# Mutating a minibinder against a C-type lectin domain-containing protein

The target is a C-type lectin domain-containing protein from Cyprinodontiformes.

Target sequence: MAAGLSASGNQTECQQDDNNRLSSLIEERDQLNANLTAITQELMKLRESTCPTGWIMPGVSCYYFSNEAGSWDEGRRDCIRRGADLLVMNNAEEKTFLAALIKQEAWIGLNDKETEGSWKWVDGTSPEFKNWLGSQPDNGGTSGRWGEEDCVHVTKDGKASWNDLSCDAAKHWICEKVLKLAV

Starting binder: DERFEEKQRFFIRAAPALERSVAGPYANLTPDDVFELLKRFHPTNSSTPFTDAELRELAPAMLAYLRFVERRQ

Here is the predicted structure of the unmutated complex.
């Protein structure tokens, strides 16, 4: 469809060509910005579905083995700072593969700090799967020093066996983060 | 121990490769099946390749890894 033009609009026609080109460039810029926004949102979703650099990612779980040692509370604060918490060991498969990766004795999320003898994971659950070293924890332990050993670490025995120890002792620690599924 | 760290790095590299290469369910795999798979993935151009004994030692842990991944899905 063609529109008739008046000869009195020569400057207007040149300005219309510049305005059409500007409009085209603006539309292109706006489309690129929208695409960039969409890609950025997809990258953020992907980042929340992958482990941080240097973590081990079996499936939807991420594991971090600390390079430093400290108290149980120091280890827990470090895990929380990293967006995780201390390891919760739920089953034999988790224990078995982690045992192959444990280089240093390490704190995990099992403790009886709230109520002596009532072991709880940091997520508030009670252990159903148990992996105590020997007869640990027994009824008050050797010399009856129950209550002094309120925190649990894994050993380097090739089985990741649990040993209760004073929460102030220096051990490495293992953090675990369960990734959110993208839905 | 430097050899332990080599095994750990190999495990971490091989685990996702096995996930991609072996469709589940993993309940029917045996440690011997996993040992044979690990032999295919270990570096052949290394000056100190892993021995069969070392790979057999890793196989139960790798099978547990695969089963753990399967349970979490």
């Amino acid at each position: 469809m063609a529109a008739g033009l008046s000869a009195s609009g020569n400057q207007t026609e040149c300005q219309q060509d510049d305005n059409n080109r500007l409009s085209s460039l603006i539309e292109e810029r706006d489309q690129l910005n929208a695409n960039l926004t969409a890609i950025t949102q997809e990258l953020m979703k992907l980042r929340e579905s992958t482990c941080p650099t240097g973590w081990i990612m079996p499936g939807v779980s991420c594991y971090y083995f600390s390079n430093e040692a400290g108290s149980w509370d120091e280890g827990r604060r470090d895990c929380i700072r990293r967006g995780a918490d201390l390891l919760v060991m739920n089953n034999a498969e988790e224990k078995t593969f982690l045992a192959a990766l444990i280089k240093q004795e390490a704190w995990i999320g099992l403790n009886d700090k709230e109520t002596e003898g009532s072991w709880k994971w940091v997520d508030g659950t009670s252990p159903e799967f148990k992996n105590w070293l020997g007869s640990q924890p027994d009824n008050g332990g050797t010399s009856g020093r129950w209550g002094e050993e309120d925190c649990v670490h894994v050993t380097k025995d090739g089985k990741a066996s649990w040993n209760d120890l004073s929460c102030d002792a220096a051990k490495h620690w293992i953090c675990e983060k369960v990734l959110k599924l993208a839905v | 121990d430097e050899r332990f760290e080599e095994k750990q790095r190999f495990f971490i590299r091989a685990a996702p490769a096995l996930e991609r290469s072996v469709a589940g369910p993993y309940a029917n795999l045996t440690p011997d099946d996993v040992f044979e798979l690990l032999k295919r993935f270990h570096p052949t151009n290394s000056s100190t390749p892993f021995t069969d004994a070392e790979l057999r030692e890793l196989a139960p842990a790798m099978l547990a890894y695969l089963r753990f991944v399967e349970r979490r899905q």

Every structure and outcome here comes from computer prediction, and no binding was measured.

## Round 1: Ala61 to Tyr and Ala64 to Lys

We need a binder at least as good as the parent, our best design so far. Does mutating its Ala61 to Tyr and Ala64 to Lys clear that bar?

Prediction: No, it falls far short. In the parent's third helix, Ala61 rests against target Phe97, and Ala64 against target Glu93 and Thr96. The variant cannot be placed reliably. Larger side chains may crowd this close approach, though we cannot blame either individually.

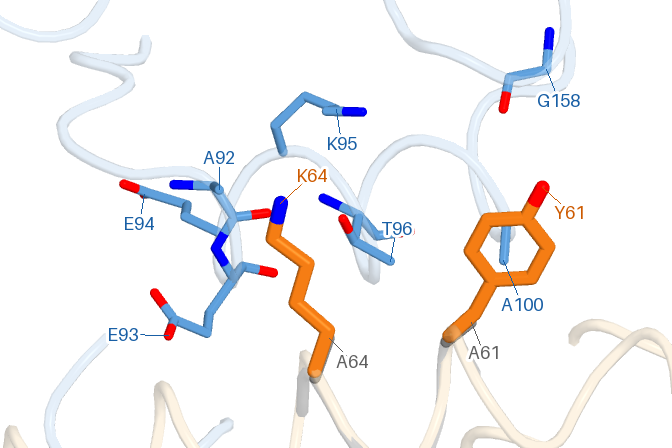
Ala61 to Tyr and Ala64 to Lys, overlaid on the parent's pose near target Glu93, Thr96 and Ala100, with old side chains gray, new ones orange and target residues blue. Only one of the repeated predictions is pictured each time, with dashes for its possible hydrogen bonds; a bond that most other predictions lack is treated as absent in the text.

## Round 2: Phe4 to Met

Does Phe4 to Met make a stronger binder than the parent?

Prediction: No, a much weaker one. Phe4, in the binder's first helix, lies against target Ala100, Leu101, Ile102 and Lys103. With methionine, no convincing complex emerges. Both side chains are hydrophobic, so the ring's broad, rigid shape probably matters.

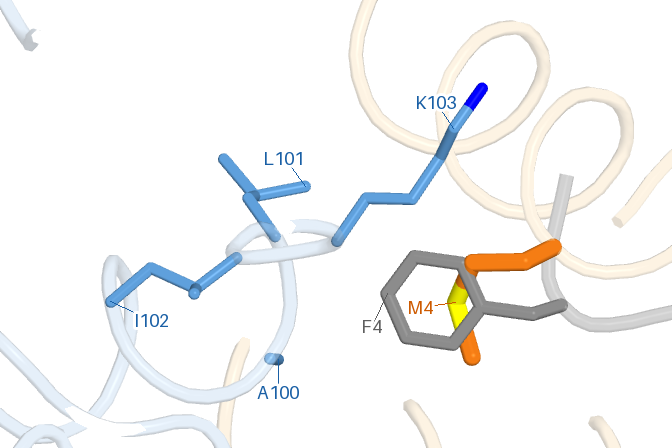
Phe4 to Met beside target Ala100, Leu101, Ile102 and Lys103.

## Round 3: Glu19 to Ile and Ala64 to Ser

Would Glu19 to Ile with Ala64 to Ser be a step backward?

Prediction: Yes, binding worsens sharply. Glu19, in the first helix, only grazes target Gly59, while Ala64 meets target Glu93 and Thr96. The variant's position is uncertain. Both replacements of Ala64 accompany large losses, suggesting that alanine suits this spot, but neither is tested alone.

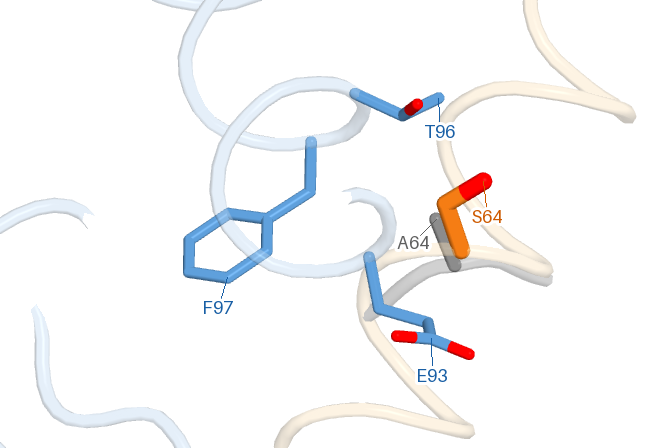
Ala64 to Ser, overlaid on the parent's pose near target Glu93, Thr96 and Phe97.

## Round 4: Tyr65 to Ile

Does Tyr65 to Ile impair binding?

Prediction: Yes, severely. From the third helix, Tyr65 touches target Pro58 and Phe97, and isoleucine leaves no dependable binding arrangement. A short, branched side chain presumably cannot match the reach of tyrosine's ring and hydroxyl.

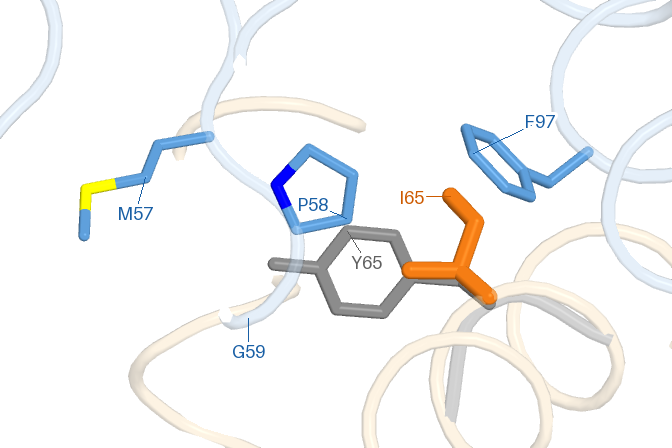
Tyr65 to Ile, overlaid on the parent's pose near target Pro58 and Phe97.

## Round 5: Arg71 to Lys

Can we regard Arg71 to Lys as beneficial for engaging the target?

Prediction: Yes, it is beneficial. Arg71, near the end of the third helix, touches target Asn91 and forms a salt bridge with target Glu93. Lysine gives up Asn91, keeps the bridge and nestles against Glu93, which binder Phe68 now touches too. The slimmer positive side chain may fit better around this glutamate. The variant becomes the parent.

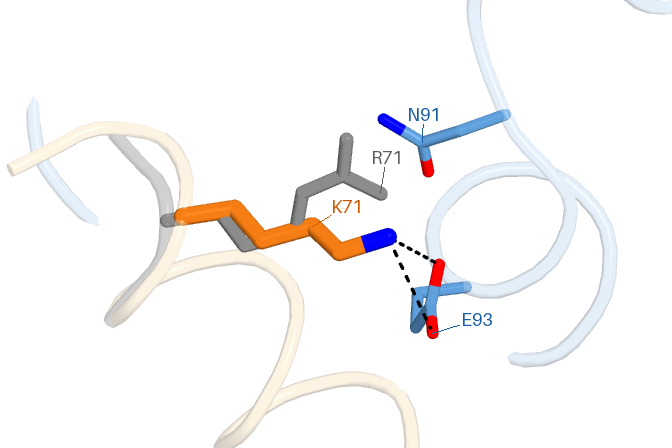
Arg71 to Lys beside target Asn91 and Glu93.

## Round 6: Lys7 to Arg and Ile12 to Ser

Does Lys7 to Arg with Ile12 to Ser at least match the parent?

Prediction: Yes, and surpasses it. Both sit in the first helix. Lys7 has no lasting target contact, whereas arginine hydrogen-bonds to the backbone of target Ala100. Serine keeps Ile12's contact with target Ile56 and adds a hydrogen bond to the backbone of target Met57.

Elsewhere, binder Gln8 gains target Ile56, binder Phe11 and Ala61 register contacts with target Phe97, and binder Val69 leaves target Gly59. Either new hydrogen bond could contribute, and both mutations carry forward.

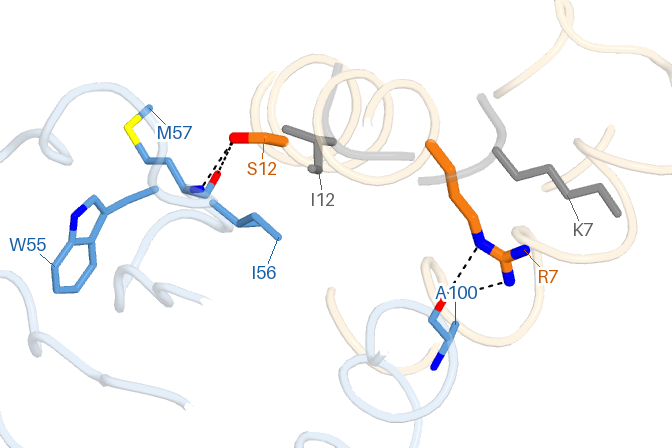
Lys7 to Arg and Ile12 to Ser near target Ile56, Met57 and Ala100.

## Round 7: Asp1 to Glu, Tyr65 to Ser and Phe68 to Leu

Do Asp1 to Glu, Tyr65 to Ser and Phe68 to Leu together strengthen the binder?

Prediction: No, they weaken it greatly. Terminal Asp1 only brushes target Lys103. Tyr65, besides its earlier contacts, now hydrogen-bonds to the backbone of target Pro58 and Gly59. Phe68, one helical turn along, covers target Val60, Asn91, Glu93, Glu94 and Phe97. The variant finds no credible fit, plausibly because both rings are gone.

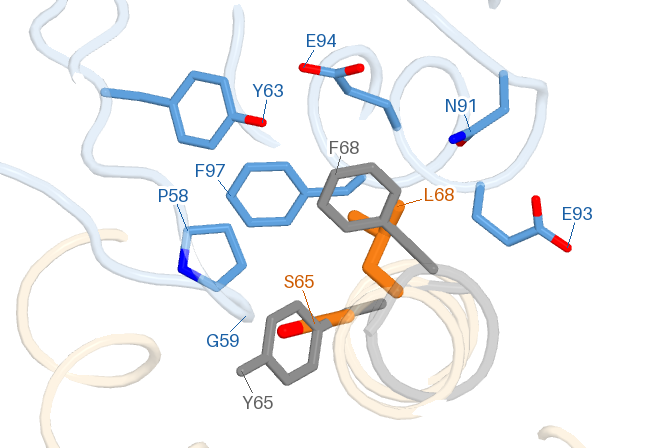
Tyr65 to Ser and Phe68 to Leu near target Pro58, Gly59, Glu94 and Phe97.

## Round 8: Phe68 to Arg

Would Phe68 to Arg set the binder back?

Prediction: Yes, by a long way. Arginine might seem a natural partner for target Glu93 and Glu94, yet the complex becomes unreliable. Phe68 also meets the hydrophobic Val60 and Phe97 of the target, and a flexible, charged side chain probably replaces that packing poorly.

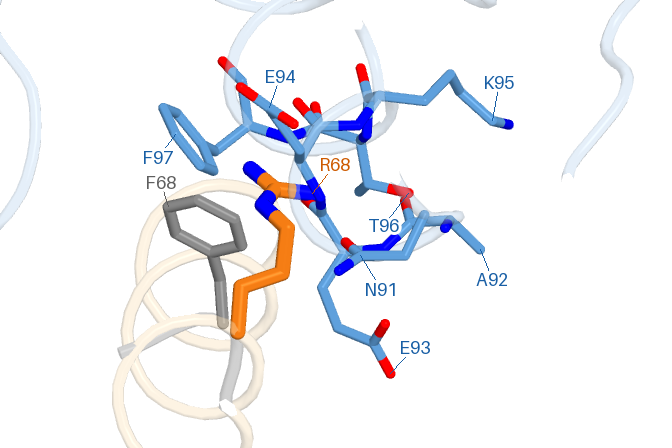
Phe68 to Arg, overlaid on the parent's pose near target Glu93, Glu94 and Phe97.

## Round 9: Gln8 to Arg, Glu19 to Arg and Pro25 to Gly

Is binding impaired by Gln8 to Arg, Glu19 to Arg and Pro25 to Gly?

Prediction: No, it improves. Gln8, in the first helix, touches target Ile56 and Leu101 and hydrogen-bonds to the Leu101 backbone. Arginine preserves all this and reaches target Phe65. Arg19 skims target Gly59, where Glu19 now has no stable contact, and loop position 25 stays out of the interface.

Binder Phe11 and Tyr65 gain target Met57. Meanwhile, Tyr65 loses its packing against Pro58 and its bond to Gly59, and Phe68 loses Asn91. Arg8's longer reach is a plausible but unisolated cause of the improvement. All three mutations are kept.

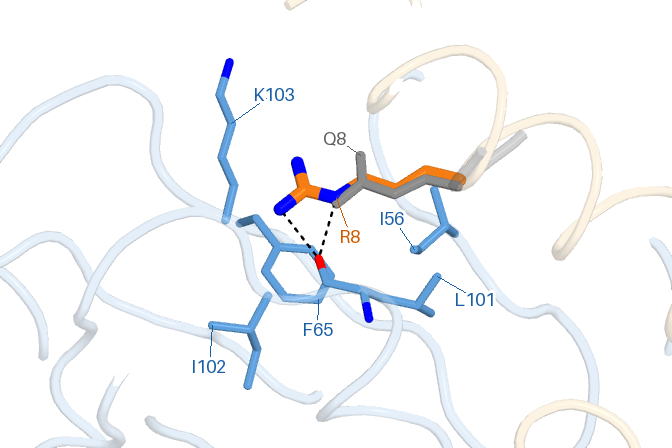
Gln8 to Arg among target Ile56, Phe65 and Leu101.

## Round 10: Phe11 to Tyr, Arg67 to Tyr and Phe68 to Met

Do Phe11 to Tyr, Arg67 to Tyr and Phe68 to Met benefit target engagement?

Prediction: No, they are highly detrimental. Phe11, in the first helix, lies against target Met57 and Leu101, while Arg67, in the third, scarcely reaches target Glu93. No trustworthy placement remains. Losing Phe68's ring is a likely cause, though a hydroxyl in Phe11's hydrophobic surroundings could also cost something.

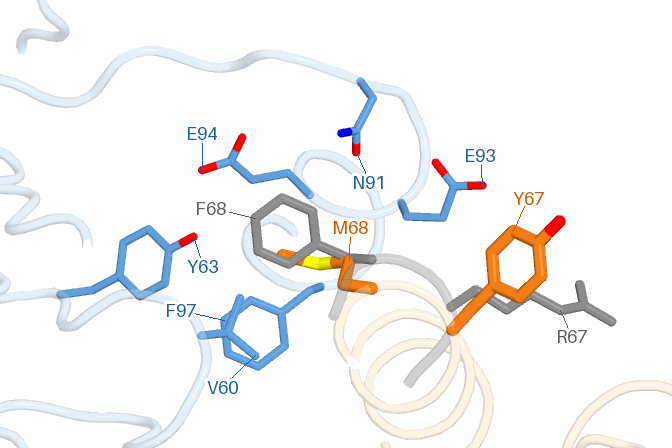
Arg67 to Tyr and Phe68 to Met near target Val60, Glu93, Glu94 and Phe97.

## Round 11: Ser12 to Val, Tyr65 to Phe and Phe68 to Trp

Does a variant with Ser12 to Val, Tyr65 to Phe and Phe68 to Trp measure up to the parent?

Prediction: No, it falls well below, with no clear binding mode. Valine and phenylalanine lack the hydroxyls that let Ser12 and Tyr65 bond to the backbone of target Met57 and Pro58, respectively. Tryptophan may also overfill Phe68's site. We cannot separate these effects, but keeping aromatic rings is evidently not enough here.

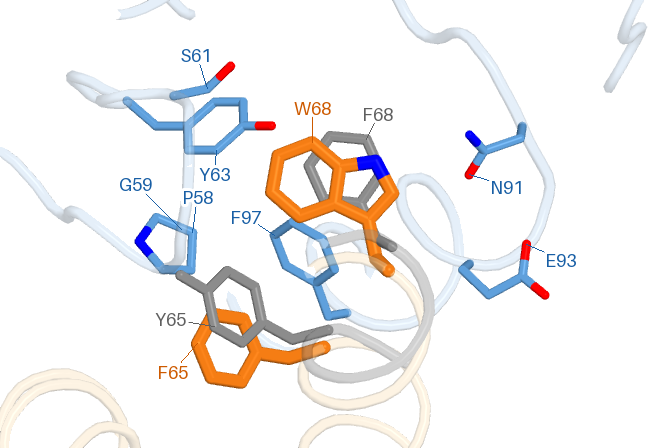
Tyr65 to Phe and Phe68 to Trp near target Pro58, Glu93 and Phe97.

## Round 12: Ser12 to Ala, Ala61 to Ser and Tyr65 to Gln

Do Ser12 to Ala, Ala61 to Ser and Tyr65 to Gln yield a stronger binder?

Prediction: No, a far weaker one, whose placement is doubtful. Alanine removes Ser12's hydroxyl, and serine puts a polar group where binder Ala61 meets target Phe97. Glutamine can form hydrogen bonds but lacks the ring that Tyr65 lays against target Met57 and Phe97. Any of these could contribute.

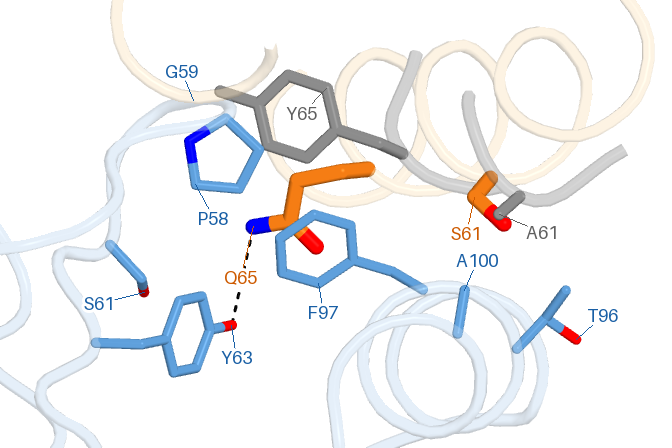
Ala61 to Ser and Tyr65 to Gln near target Pro58, Gly59 and Phe97.

## Round 13: Arg72 to Tyr

Would Arg72 to Tyr be a step backward?

Prediction: No, more like standing still. At the end of the third helix, Arg72 touches target Val60, hydrogen-bonds to target Ser61 and forms a salt bridge with target Glu176. Tyrosine keeps Val60 and trades the polar links for a hydrogen bond to target Asn91. Binder Phe68 regains Asn91, while Lys71 loses its packing against Glu93. The Glu176 bridge therefore seems replaceable. The parent stays.

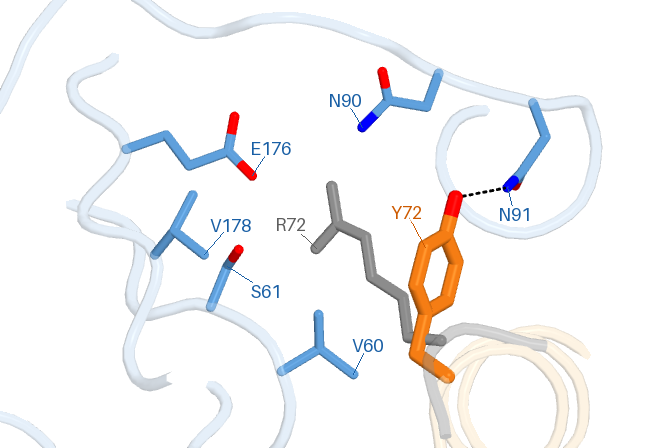
Arg72 to Tyr near target Val60, Ser61, Asn91 and Glu176.

## Round 14: Arg20 to Met and Phe68 to Val

Does Arg20 to Met with Phe68 to Val impair binding?

Prediction: Yes, binding is impaired. Position 20, in the first helix, has no sustained target contact either way. Val68 still meets target Glu93, Glu94 and Phe97 but misses Val60. Binder Lys71 loses its packing against Glu93, while Asp1 gains target Lys103. Valine's poorer coverage is the likelier cause, although the contacts do not explain why this loss is milder than those of the other position 68 variants.

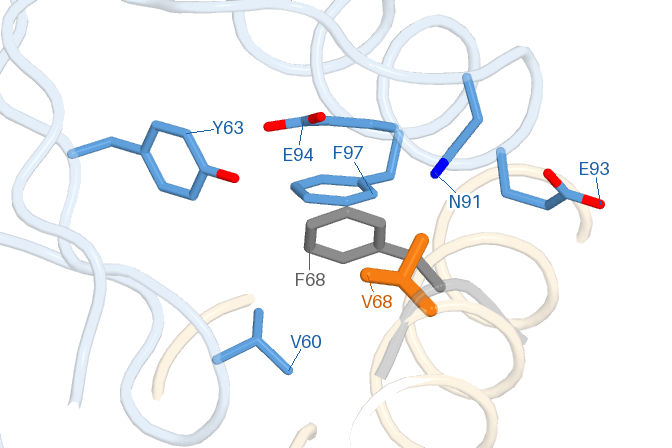
Phe68 to Val near target Val60, Glu93, Glu94 and Phe97.

## Round 15: Leu18 to Ile and Pro43 to Arg

Can Leu18 to Ile with Pro43 to Arg be counted as beneficial?

Prediction: Yes, it is beneficial. Neither position, in the first and second helices respectively, holds a target contact before or after. Binder Phe68 regains target Asn91, and binder Arg7 loses a contact with target Leu101. These shifts do not explain the gain, which might arise within the binder's own fold. Both mutations join the parent.

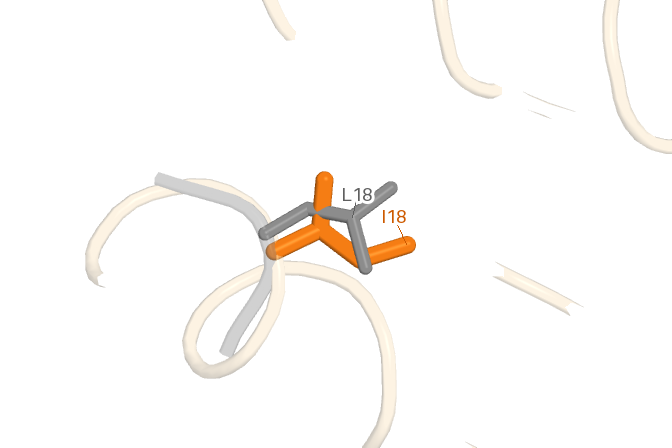
Leu18 to Ile, with no target residue close enough to draw.

## Round 16: Arg8 to Tyr and Tyr65 to Ile

Does Arg8 to Tyr with Tyr65 to Ile hold its own against the parent?

Prediction: No, it falls far short and has no reliable docked position. Arg8 spans target Ile56, Phe65 and Leu101, and binder Tyr65 engages target Met57, Pro58 and Phe97. Tyr65 to Ile alone causes a large predicted loss in round 4, so we learn little about Tyr8.

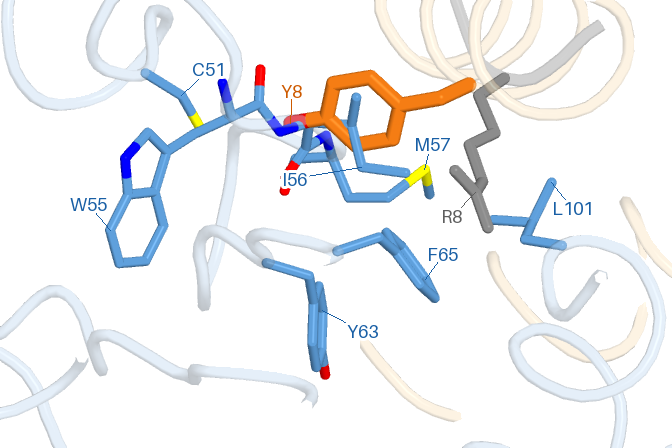
Arg8 to Tyr, overlaid on the parent's pose near target Ile56, Phe65 and Leu101.

## Round 17: Asp33 to Glu and Lys39 to Arg

Is the binder stronger with Asp33 to Glu and Lys39 to Arg?

Prediction: No, it is about equivalent. Both mutations preserve charge in the second helix, and neither the old nor the new side chains engage the target, which may be why little changes. Neither is kept.

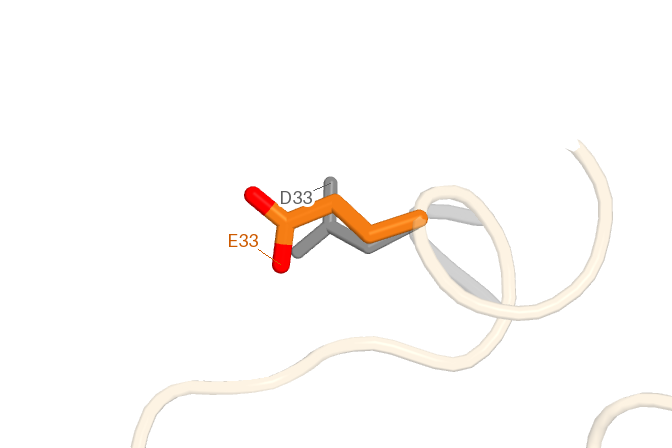
Asp33 to Glu, with no target residue near enough to show.

## Round 18: Arg8 to Phe and Arg72 to Asp

Would Arg8 to Phe with Arg72 to Asp lose ground?

Prediction: Yes, a great deal, leaving the complex ill-defined. Phenylalanine's side chain cannot hydrogen-bond to the target's Leu101 backbone as arginine's can. Arg72, in this parent, simply rests against target Val60, and aspartate offers less packing surface and a negative charge near target Glu176. Either mutation could be responsible.

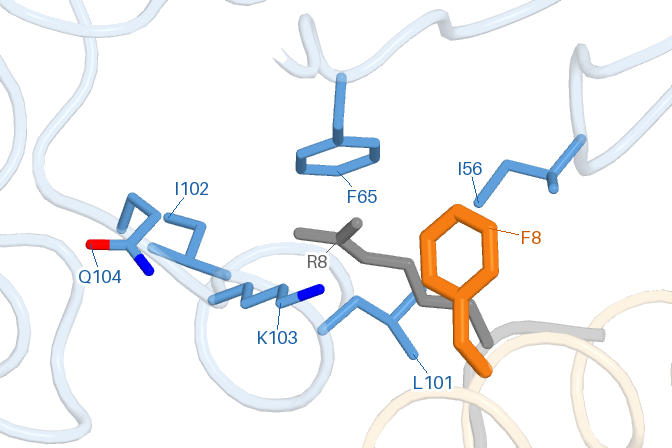
Arg8 to Phe near target Ile56, Phe65 and Leu101.

## What does this target want from a binder?

The best design comes from round 15 and is predicted to bind far better than the start, with a confidently modelled interface. It carries Lys7 to Arg, Gln8 to Arg, Ile12 to Ser, Leu18 to Ile, Glu19 to Arg, Pro25 to Gly, Pro43 to Arg and Arg71 to Lys.

Final binder: DERFEERRRFFSRAAPAIRRSVAGGYANLTPDDVFELLKRFHRTNSSTPFTDAELRELAPAMLAYLRFVEKRQ

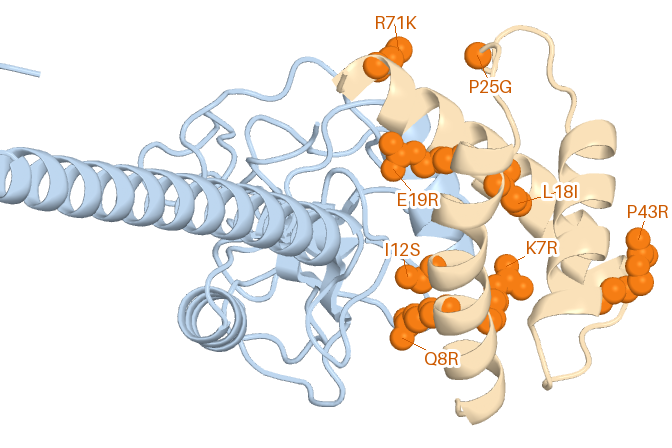
The final complex, with the target pale blue, the binder pale orange and side chains that differ from the start as orange spheres.

The predictions favor three aromatic anchors on the binder: Phe4 against target Leu101, Ile102 and Lys103; Tyr65 against target Met57 and Phe97, bonded to the Pro58 backbone; and Phe68 across target Val60, Asn91, Glu93, Glu94 and Phe97. Each has a single mutation that causes a large predicted loss.

In the first helix, they favor hydrogen-bond donors that reach the target's backbone: Arg7 to Ala100, Arg8 to Leu101 and Ser12 to Met57, alongside the hydrophobic Phe11. In the third, they favor small alanines at 61 and 64. All these preferences rest on combined mutations and are less certain. Lysine at 71, paired with target Glu93, is favored on its own, while position 72 accepts arginine or tyrosine against target Val60.

The predictions argue against replacing any anchor, even with a similar hydrophobic residue, and especially against putting arginine at 68 merely because glutamates lie nearby. More tentatively, they disfavor bulky or polar residues at 61 and 64, aromatic rings at 8, removal of the hydroxyl at 12, and a negative charge at 72.